# Designing a nanobody against a Sphingomonas DUF6894 domain-containing protein

Target, the DUF6894 domain-containing protein from Sphingomonas: MPRWYFHLYQAGDLLLDPEGVEIADLAEVRTRAVAWARDIIAADARNGALYLDTRLCVADDRGATVLDIAFADAIAVVPGRDTVA

Starting nanobody, numbered sequentially along the chain: QVQLQESGGGLVQAGGSLRLSCAASGNRIYLAVMGWYRQAPGKERELVASISYTGSTNYADSVKGRFTISRDNAKNTVYLQMNSLKPEDTAVYYCAAVEWVGGGRANVPESYYEYWGQGTQVTVSS

Computed backbone of the complex, before any changes:
Amino acid sequence: MPRWYFHLYQAGDLLLDPEGVEIADLAEVRTRAVAWARDIIAADARNGALYLDTRLCVADDRGATVLDIAFADAIAVVPGRDTVA
Amino acid sequence: QVQLQESGGGLVQAGGSLRLSCAASGNRIYLAVMGWYRQAPGKERELVASISYTGSTNYADSVKGRFTISRDNAKNTVYLQMNSLKPEDTAVYYCAAVEWVGGGRANVPESYYEYWGQGTQVTVSS
Repeated sequence: MPRWYFHLYQAGDLLLDPEGVEIADLAEVRTRAVAWARDIIAADARNGALYLDTRLCVADDRGATVLDIAFADAIAVVPGRDTVA
Repeated sequence: QVQLQESGGGLVQAGGSLRLSCAASGNRIYLAVMGWYRQAPGKERELVASISYTGSTNYADSVKGRFTISRDNAKNTVYLQMNSLKPEDTAVYYCAAVEWVGGGRANVPESYYEYWGQGTQVTVSS
């Protein structure tokens, strides 16, 4: 089964996934990558911040990037209706 | 930069309990895999318990049912509750961290652990 590496990239800093995950095909890789990006955003929010300049970069076993998911594209930020400037 | 500080070690009678704490600091430390390792004199360091950011846990067979790992991300603290202590549990206990592991699992090799605390001594008298 192919192995894919889910690296986190923020502000020029890369946190490497040393283990990787076995996933059968690329369509499932995309689905899981979006879900995990949202899980990390939720963990960030639970701890008081959003780091939407983060990217989840998925590499294959040759080190080639196959997906690059910006956190800003993984969710929608909906402003409040009665926002006071 | 990750910093880890253990506390809660000491001397205890066999059958007693102790709770170890590990205060952790660092950017997004709540995403880290956190682990407790121990090393007795003349023995290799061994995993005791680990916990991922999803709350998934892993335990050494020798401590299952007696020890519980938990984390409090509001305080960035990881705990090891040690019950029914035995003399063979005597060791220096180390807190350790892996900044990131994809997939949310706790069972990762010792060699992945990048950061280590100074250790706290646990001594169980018979």

All structures and outcomes here are computed predictions, and none has been tested experimentally.

## CDR1, CDR2 and the target's helical surface

The first mutant, Y30->W + Y53->E + Y112->Q, comes out behind the starting design in the prediction. The binder's Y30 lies against target A43, D44 and N47 and hydrogen-bonds to D44. Tryptophan rests on target Y51 instead, the pose shifts, and binder R28 trades its salt bridge to target D44 for one to D13. Binder E53, like the tyrosine before it, only grazes the helix, while Q112 keeps contact with target P18 but loses E19.

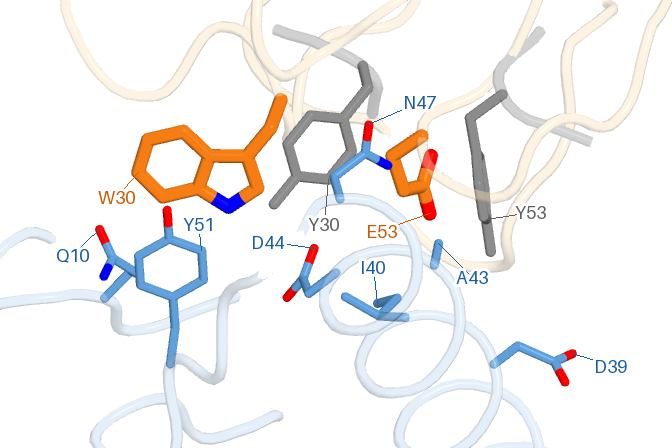
Y30->W and Y53->E near target D39, I40, A43, D44, N47 and Y51, with old side chains gray, new ones orange and target residues blue. The close-ups each come from a single predicted structure, whose polar contacts are dashed; the text follows the consensus of the predictions, so the two can differ.

With L31->I + Y53->R + P109->L, predicted affinity falls sharply. The binder's L31 normally rests against target I40, and isoleucine, which branches closer to the backbone, might fit there poorly. The mutant cannot be placed reliably, however, so the cause stays open.

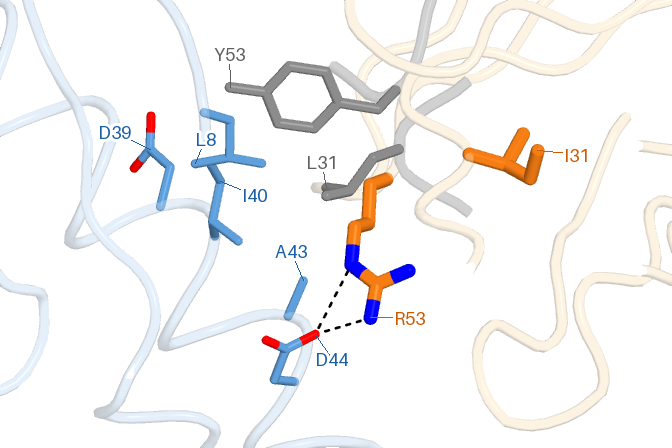
Y53->R and L31->I beside target L8, D39, I40, A43 and D44.

## CDR3 and the target loop around E19

Predicted affinity falls for E99->Y + Y112->F. Binder position 99 touches target L15 with either side chain. The binder's Y112 hydrogen-bonds to target E19 and the backbone of P18, whereas phenylalanine, lacking the hydroxyl, only leans on P18. Losing those polar contacts may contribute.

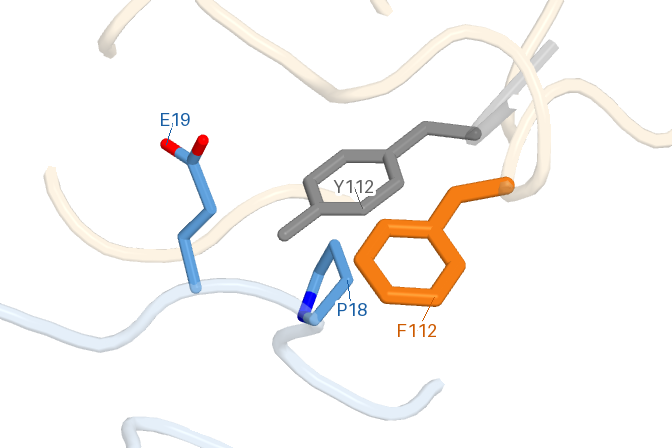
Y112->F beside target P18 and E19.

For S52->A + G103->S, predicted affinity rises, and this mutant becomes the best design so far. Binder position 52 has no lasting contact before or after. In CDR3, a glycine that only brushes target V21 and W36 gives way to a serine that hydrogen-bonds to target E19, and binder Y53 settles against target A43. The new bond is a plausible source of the gain, though neither edit is tested alone.

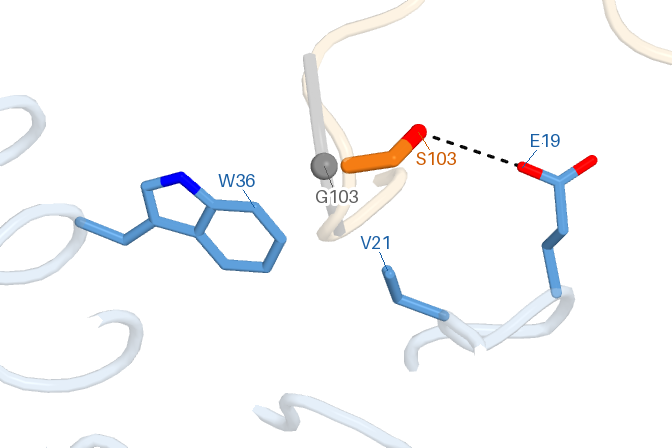
G103->S among target E19, V21 and W36.

V101->H + G102->R + Y112->I comes out behind the best design so far in the prediction. Binder H101 gains a hydrogen bond to target E19. Where G102 offers a backbone hydrogen bond to target D17, arginine forms a salt bridge and also reaches F6, G20, V21 and W36. Binder I112 loses target E19. The added contacts do not explain the result; perhaps the loop needs glycine's flexibility.

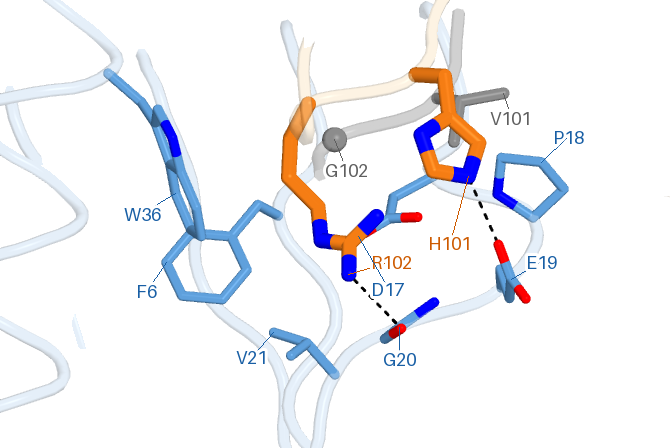
G102->R and V101->H near target F6, D17, E19, G20, V21 and W36.

## The two flanks: target D44 and E19

The prediction puts Y30->I + G102->L + S103->T far behind. No dependable pose emerges. Isoleucine cannot reproduce the hydrogen bond from binder Y30 to target D44, and the other edits add bulk to neighboring CDR3 positions, so either region could be responsible.

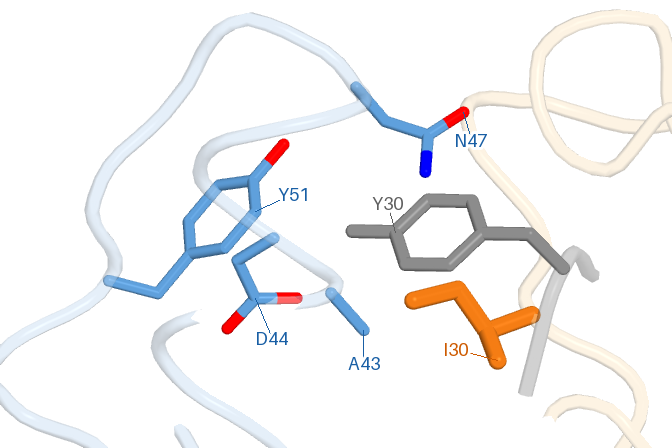
Y30->I, with the mutant laid onto the earlier design's pose, beside target A43, D44, N47 and Y51.

Predicted affinity drops steeply with L31->E + P109->K. Neither new side chain holds a contact with the target. The binder's leucine-to-I40 contact disappears, and its R28 loses target D44, Y51 and T54. A carboxylate is probably a poor partner for a hydrophobic spot with aspartates nearby, although removing the proline could also reshape CDR3.

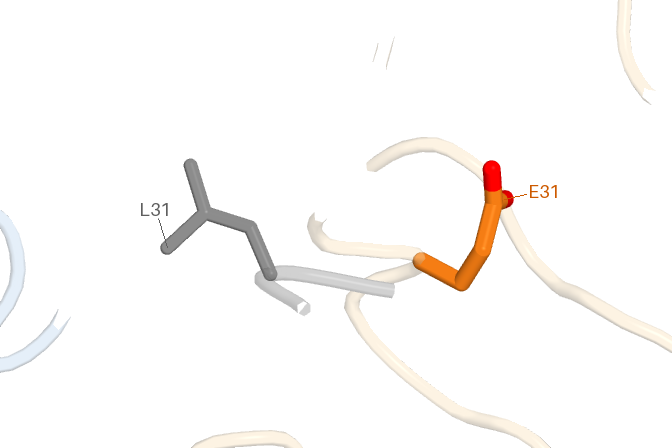
L31->E, with the old binder laid onto the new pose and no target residue close enough to be drawn.

V108->K + Y112->L lowers predicted affinity. Binder K108 forms a salt bridge with target E19, which the valine scarcely reaches, and L112 still lies against target P18 and E19. However, binder R105 loses its own bridge to E19, and Y53 leaves target A43. The lysine seems to replace a charge pair rather than add one.

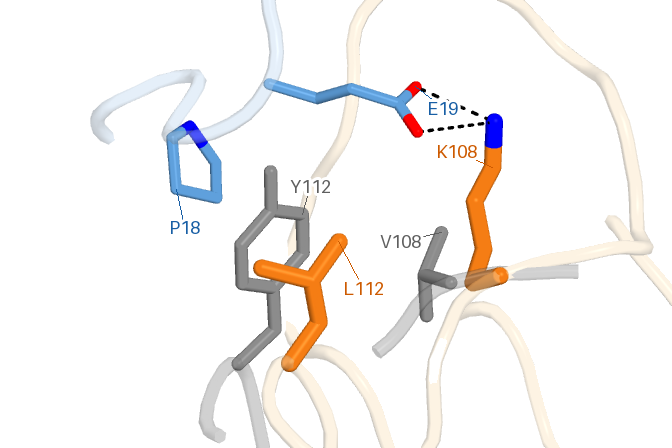
Y112->L and V108->K beside target P18 and E19.

Y30->F + S103->Q + Y112->F comes out far behind in the prediction. Its placement is too uncertain to read contacts from. Each edit removes a hydroxyl, including those with which binder Y30 and S103 can bond to target D44 and E19, so lost polar anchoring is a possible explanation.

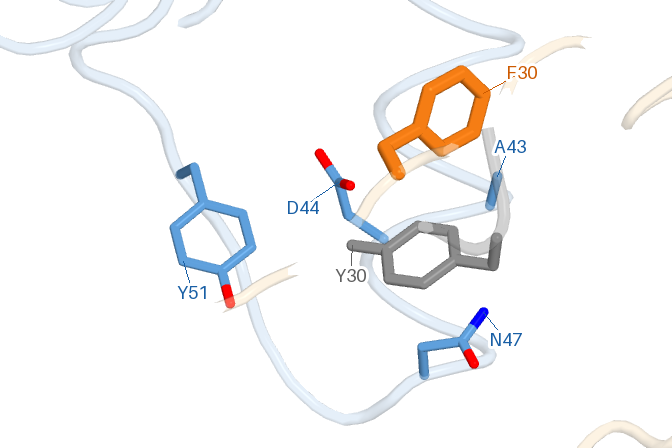
Y30->F, with the mutant laid onto the earlier design's pose, near target A43, D44, N47 and Y51.

## The surface around target W36

With S103->F + Y112->P, predicted affinity falls. Binder F103 gives up the serine's hydrogen bond to target E19 and lies against W36, while P112 has no stable contact with the P18–E19 loop. Contacts with target L15, D17 and A43 also go. The new aromatic contact apparently does not make up for these losses.

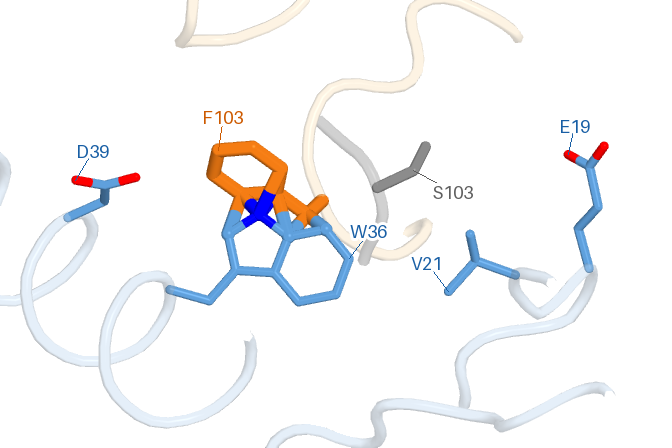
S103->F among target E19, V21, W36 and D39.

Y53->F + W100->Y + Y112->R comes out ahead in the prediction and is carried forward as the best design so far. The binder's F53 spreads across target W36, D39, I40 and A43, where tyrosine holds only A43. Binder Y100 keeps the tryptophan's hydrogen bond to the backbone of target F6 and its contacts with L8 and L15. It exchanges D17 and I40 for L16 and W36, and hydrogen-bonds to W36.

The backbone of binder G102 likewise switches its bond from target D17 to W36, and R112 forms a salt bridge with target E19. Closer enclosure of W36 and the new charge pair may both help, but their shares cannot be separated.

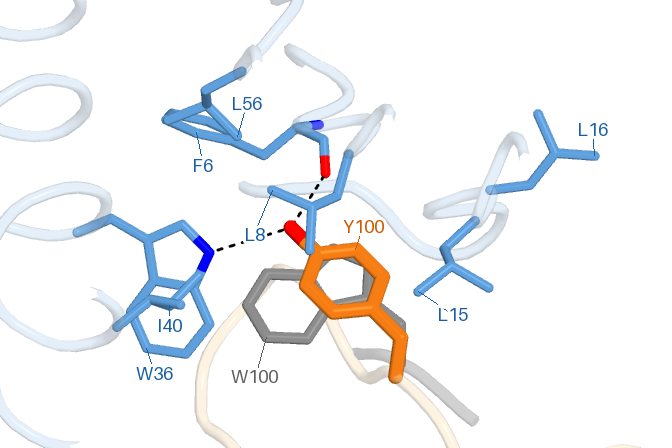
W100->Y surrounded by target F6, L8, L15, L16, W36, I40 and L56.

Predicted affinity falls with F53->Y + N107->Y + R112->Y. Restoring the binder's tyrosines loses target W36 at position 53 and the salt bridge to E19 at position 112, while Y107 only skims E19. Binder Y100 also lets go of target W36 and L16, touching D17 and I40 instead. This suggests that its fit depends on the residues around it.

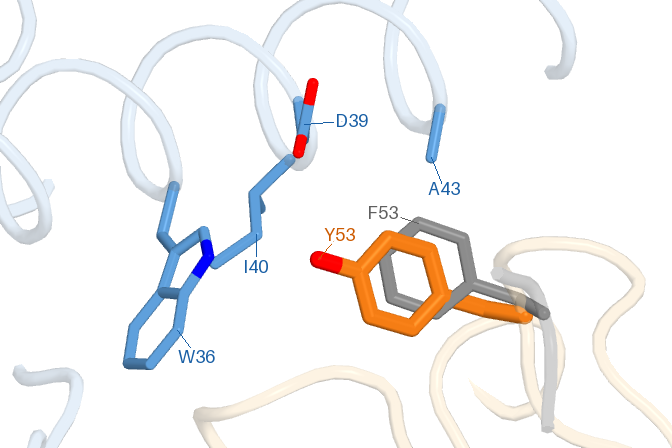
F53->Y against target W36, D39, I40 and A43.

Y100->F + S103->K brings a large fall in predicted affinity. Binder F100 still contacts target L8, L15 and W36, but without the hydroxyl it makes no hydrogen bond to F6 or W36. Binder K103 rests against target V21, which the serine by now only brushes, and R112 loses its bridge to target E19. Hydrophobic contact alone appears insufficient at position 100, though the lysine may share the blame.

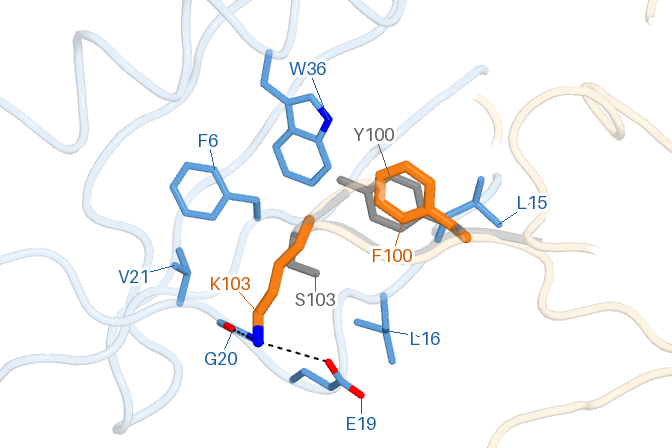
Y100->F and S103->K near target F6, L15, L16, E19, V21 and W36.

## The target's strands and neighboring helix

In the prediction, Y30->L + E99->F + G102->F finishes far behind. No trustworthy complex is obtained. The edits remove the binder's hydroxyl partner for target D44, put a ring where E99 just grazes target Q10 and L15, and enlarge the glycine whose backbone bonds to target W36. Any of these could disturb the fit.

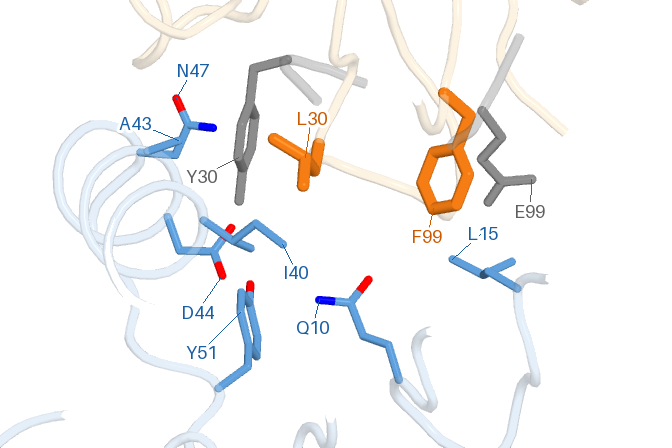
Y30->L and E99->F near target Q10, L15, A43, D44 and N47.

For T54->V + Y100->F, predicted affinity falls a long way. Again the binding mode is unresolved. The binder's T54 touches target W36, and valine is similar in shape but nonpolar. This is another large loss involving F100, which supports a role for the tyrosine hydroxyl without isolating it.

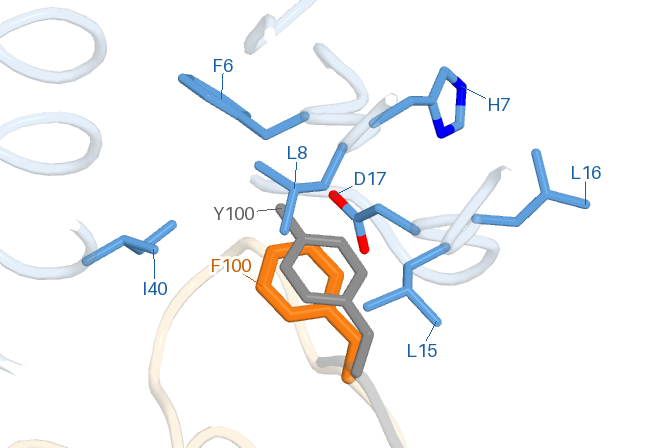
Y100->F near target F6, L8, L15, L16, D17 and I40.

E99->F + V101->W + G102->S lands far behind in the prediction. Binder F99 contacts target L15. W101, replacing a valine that scarcely meets the target, bonds to the backbone of target F6 and touches L8, L15 and W36, the site that Y100 fills in the best design so far. Binder S102 bonds to target D17 in place of W36, and R112 loses target E19. CDR3 seems to rearrange at the expense of existing contacts.

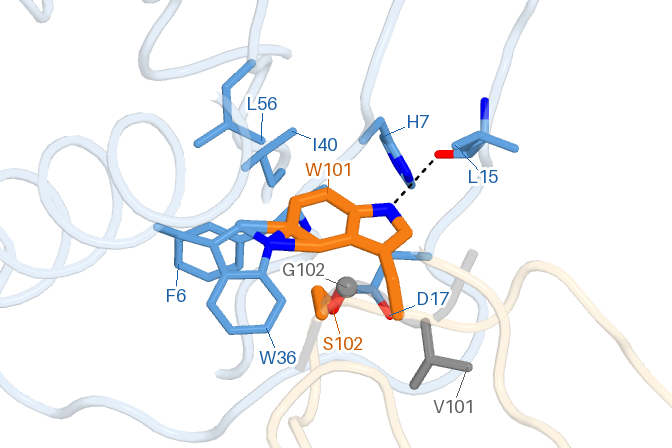
V101->W and G102->S near target F6, L15, D17, W36 and I40.

## What this target wants from a binder

The best design overall carries S52->A + Y53->F + W100->Y + G103->S + Y112->R. It comes out far ahead of the start in the prediction, with a confidently modelled interface.

Final sequence: QVQLQESGGGLVQAGGSLRLSCAASGNRIYLAVMGWYRQAPGKERELVASIAFTGSTNYADSVKGRFTISRDNAKNTVYLQMNSLKPEDTAVYYCAAVEYVGSGRANVPESRYEYWGQGTQVTVSS

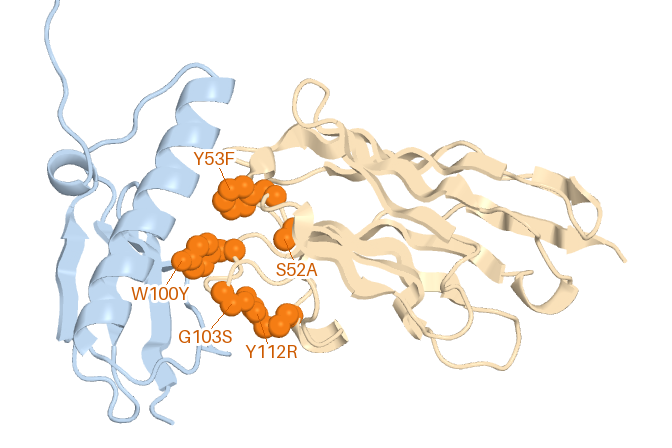
The whole final complex, with the target pale blue, the binder pale orange and side chains that differ from the start as orange spheres.

The predictions favor a binder that surrounds target W36. At binder position 100 they favor tyrosine, whose ring meets target L8, L15 and L16 while its hydroxyl can bond to F6 and W36. Phenylalanine at 53 covers the adjoining helix, T54 touches W36, and glycine at 102 reaches it through the backbone.

On one flank, the favored CDR1 keeps R28 and Y30 as polar partners for target D44, with R28 also bonding to target Q10 and T54, and hydrophobic L31 against target I40. On the other, arginine at binder position 112 lies along target P18 and pairs with E19. A small residue appears to suit 103, although the serine's bond to E19 does not persist in the final design.

The predictions disfavor mutants that replace binder Y30, L31 or G102, strip the hydroxyl from Y100, or put large side chains at 99, 101 or 103. Since every mutant combines edits, these are patterns rather than isolated effects. New contacts repeatedly come with the loss of old ones, so the predictions favor preserving the hold on target W36, D44 and E19 together.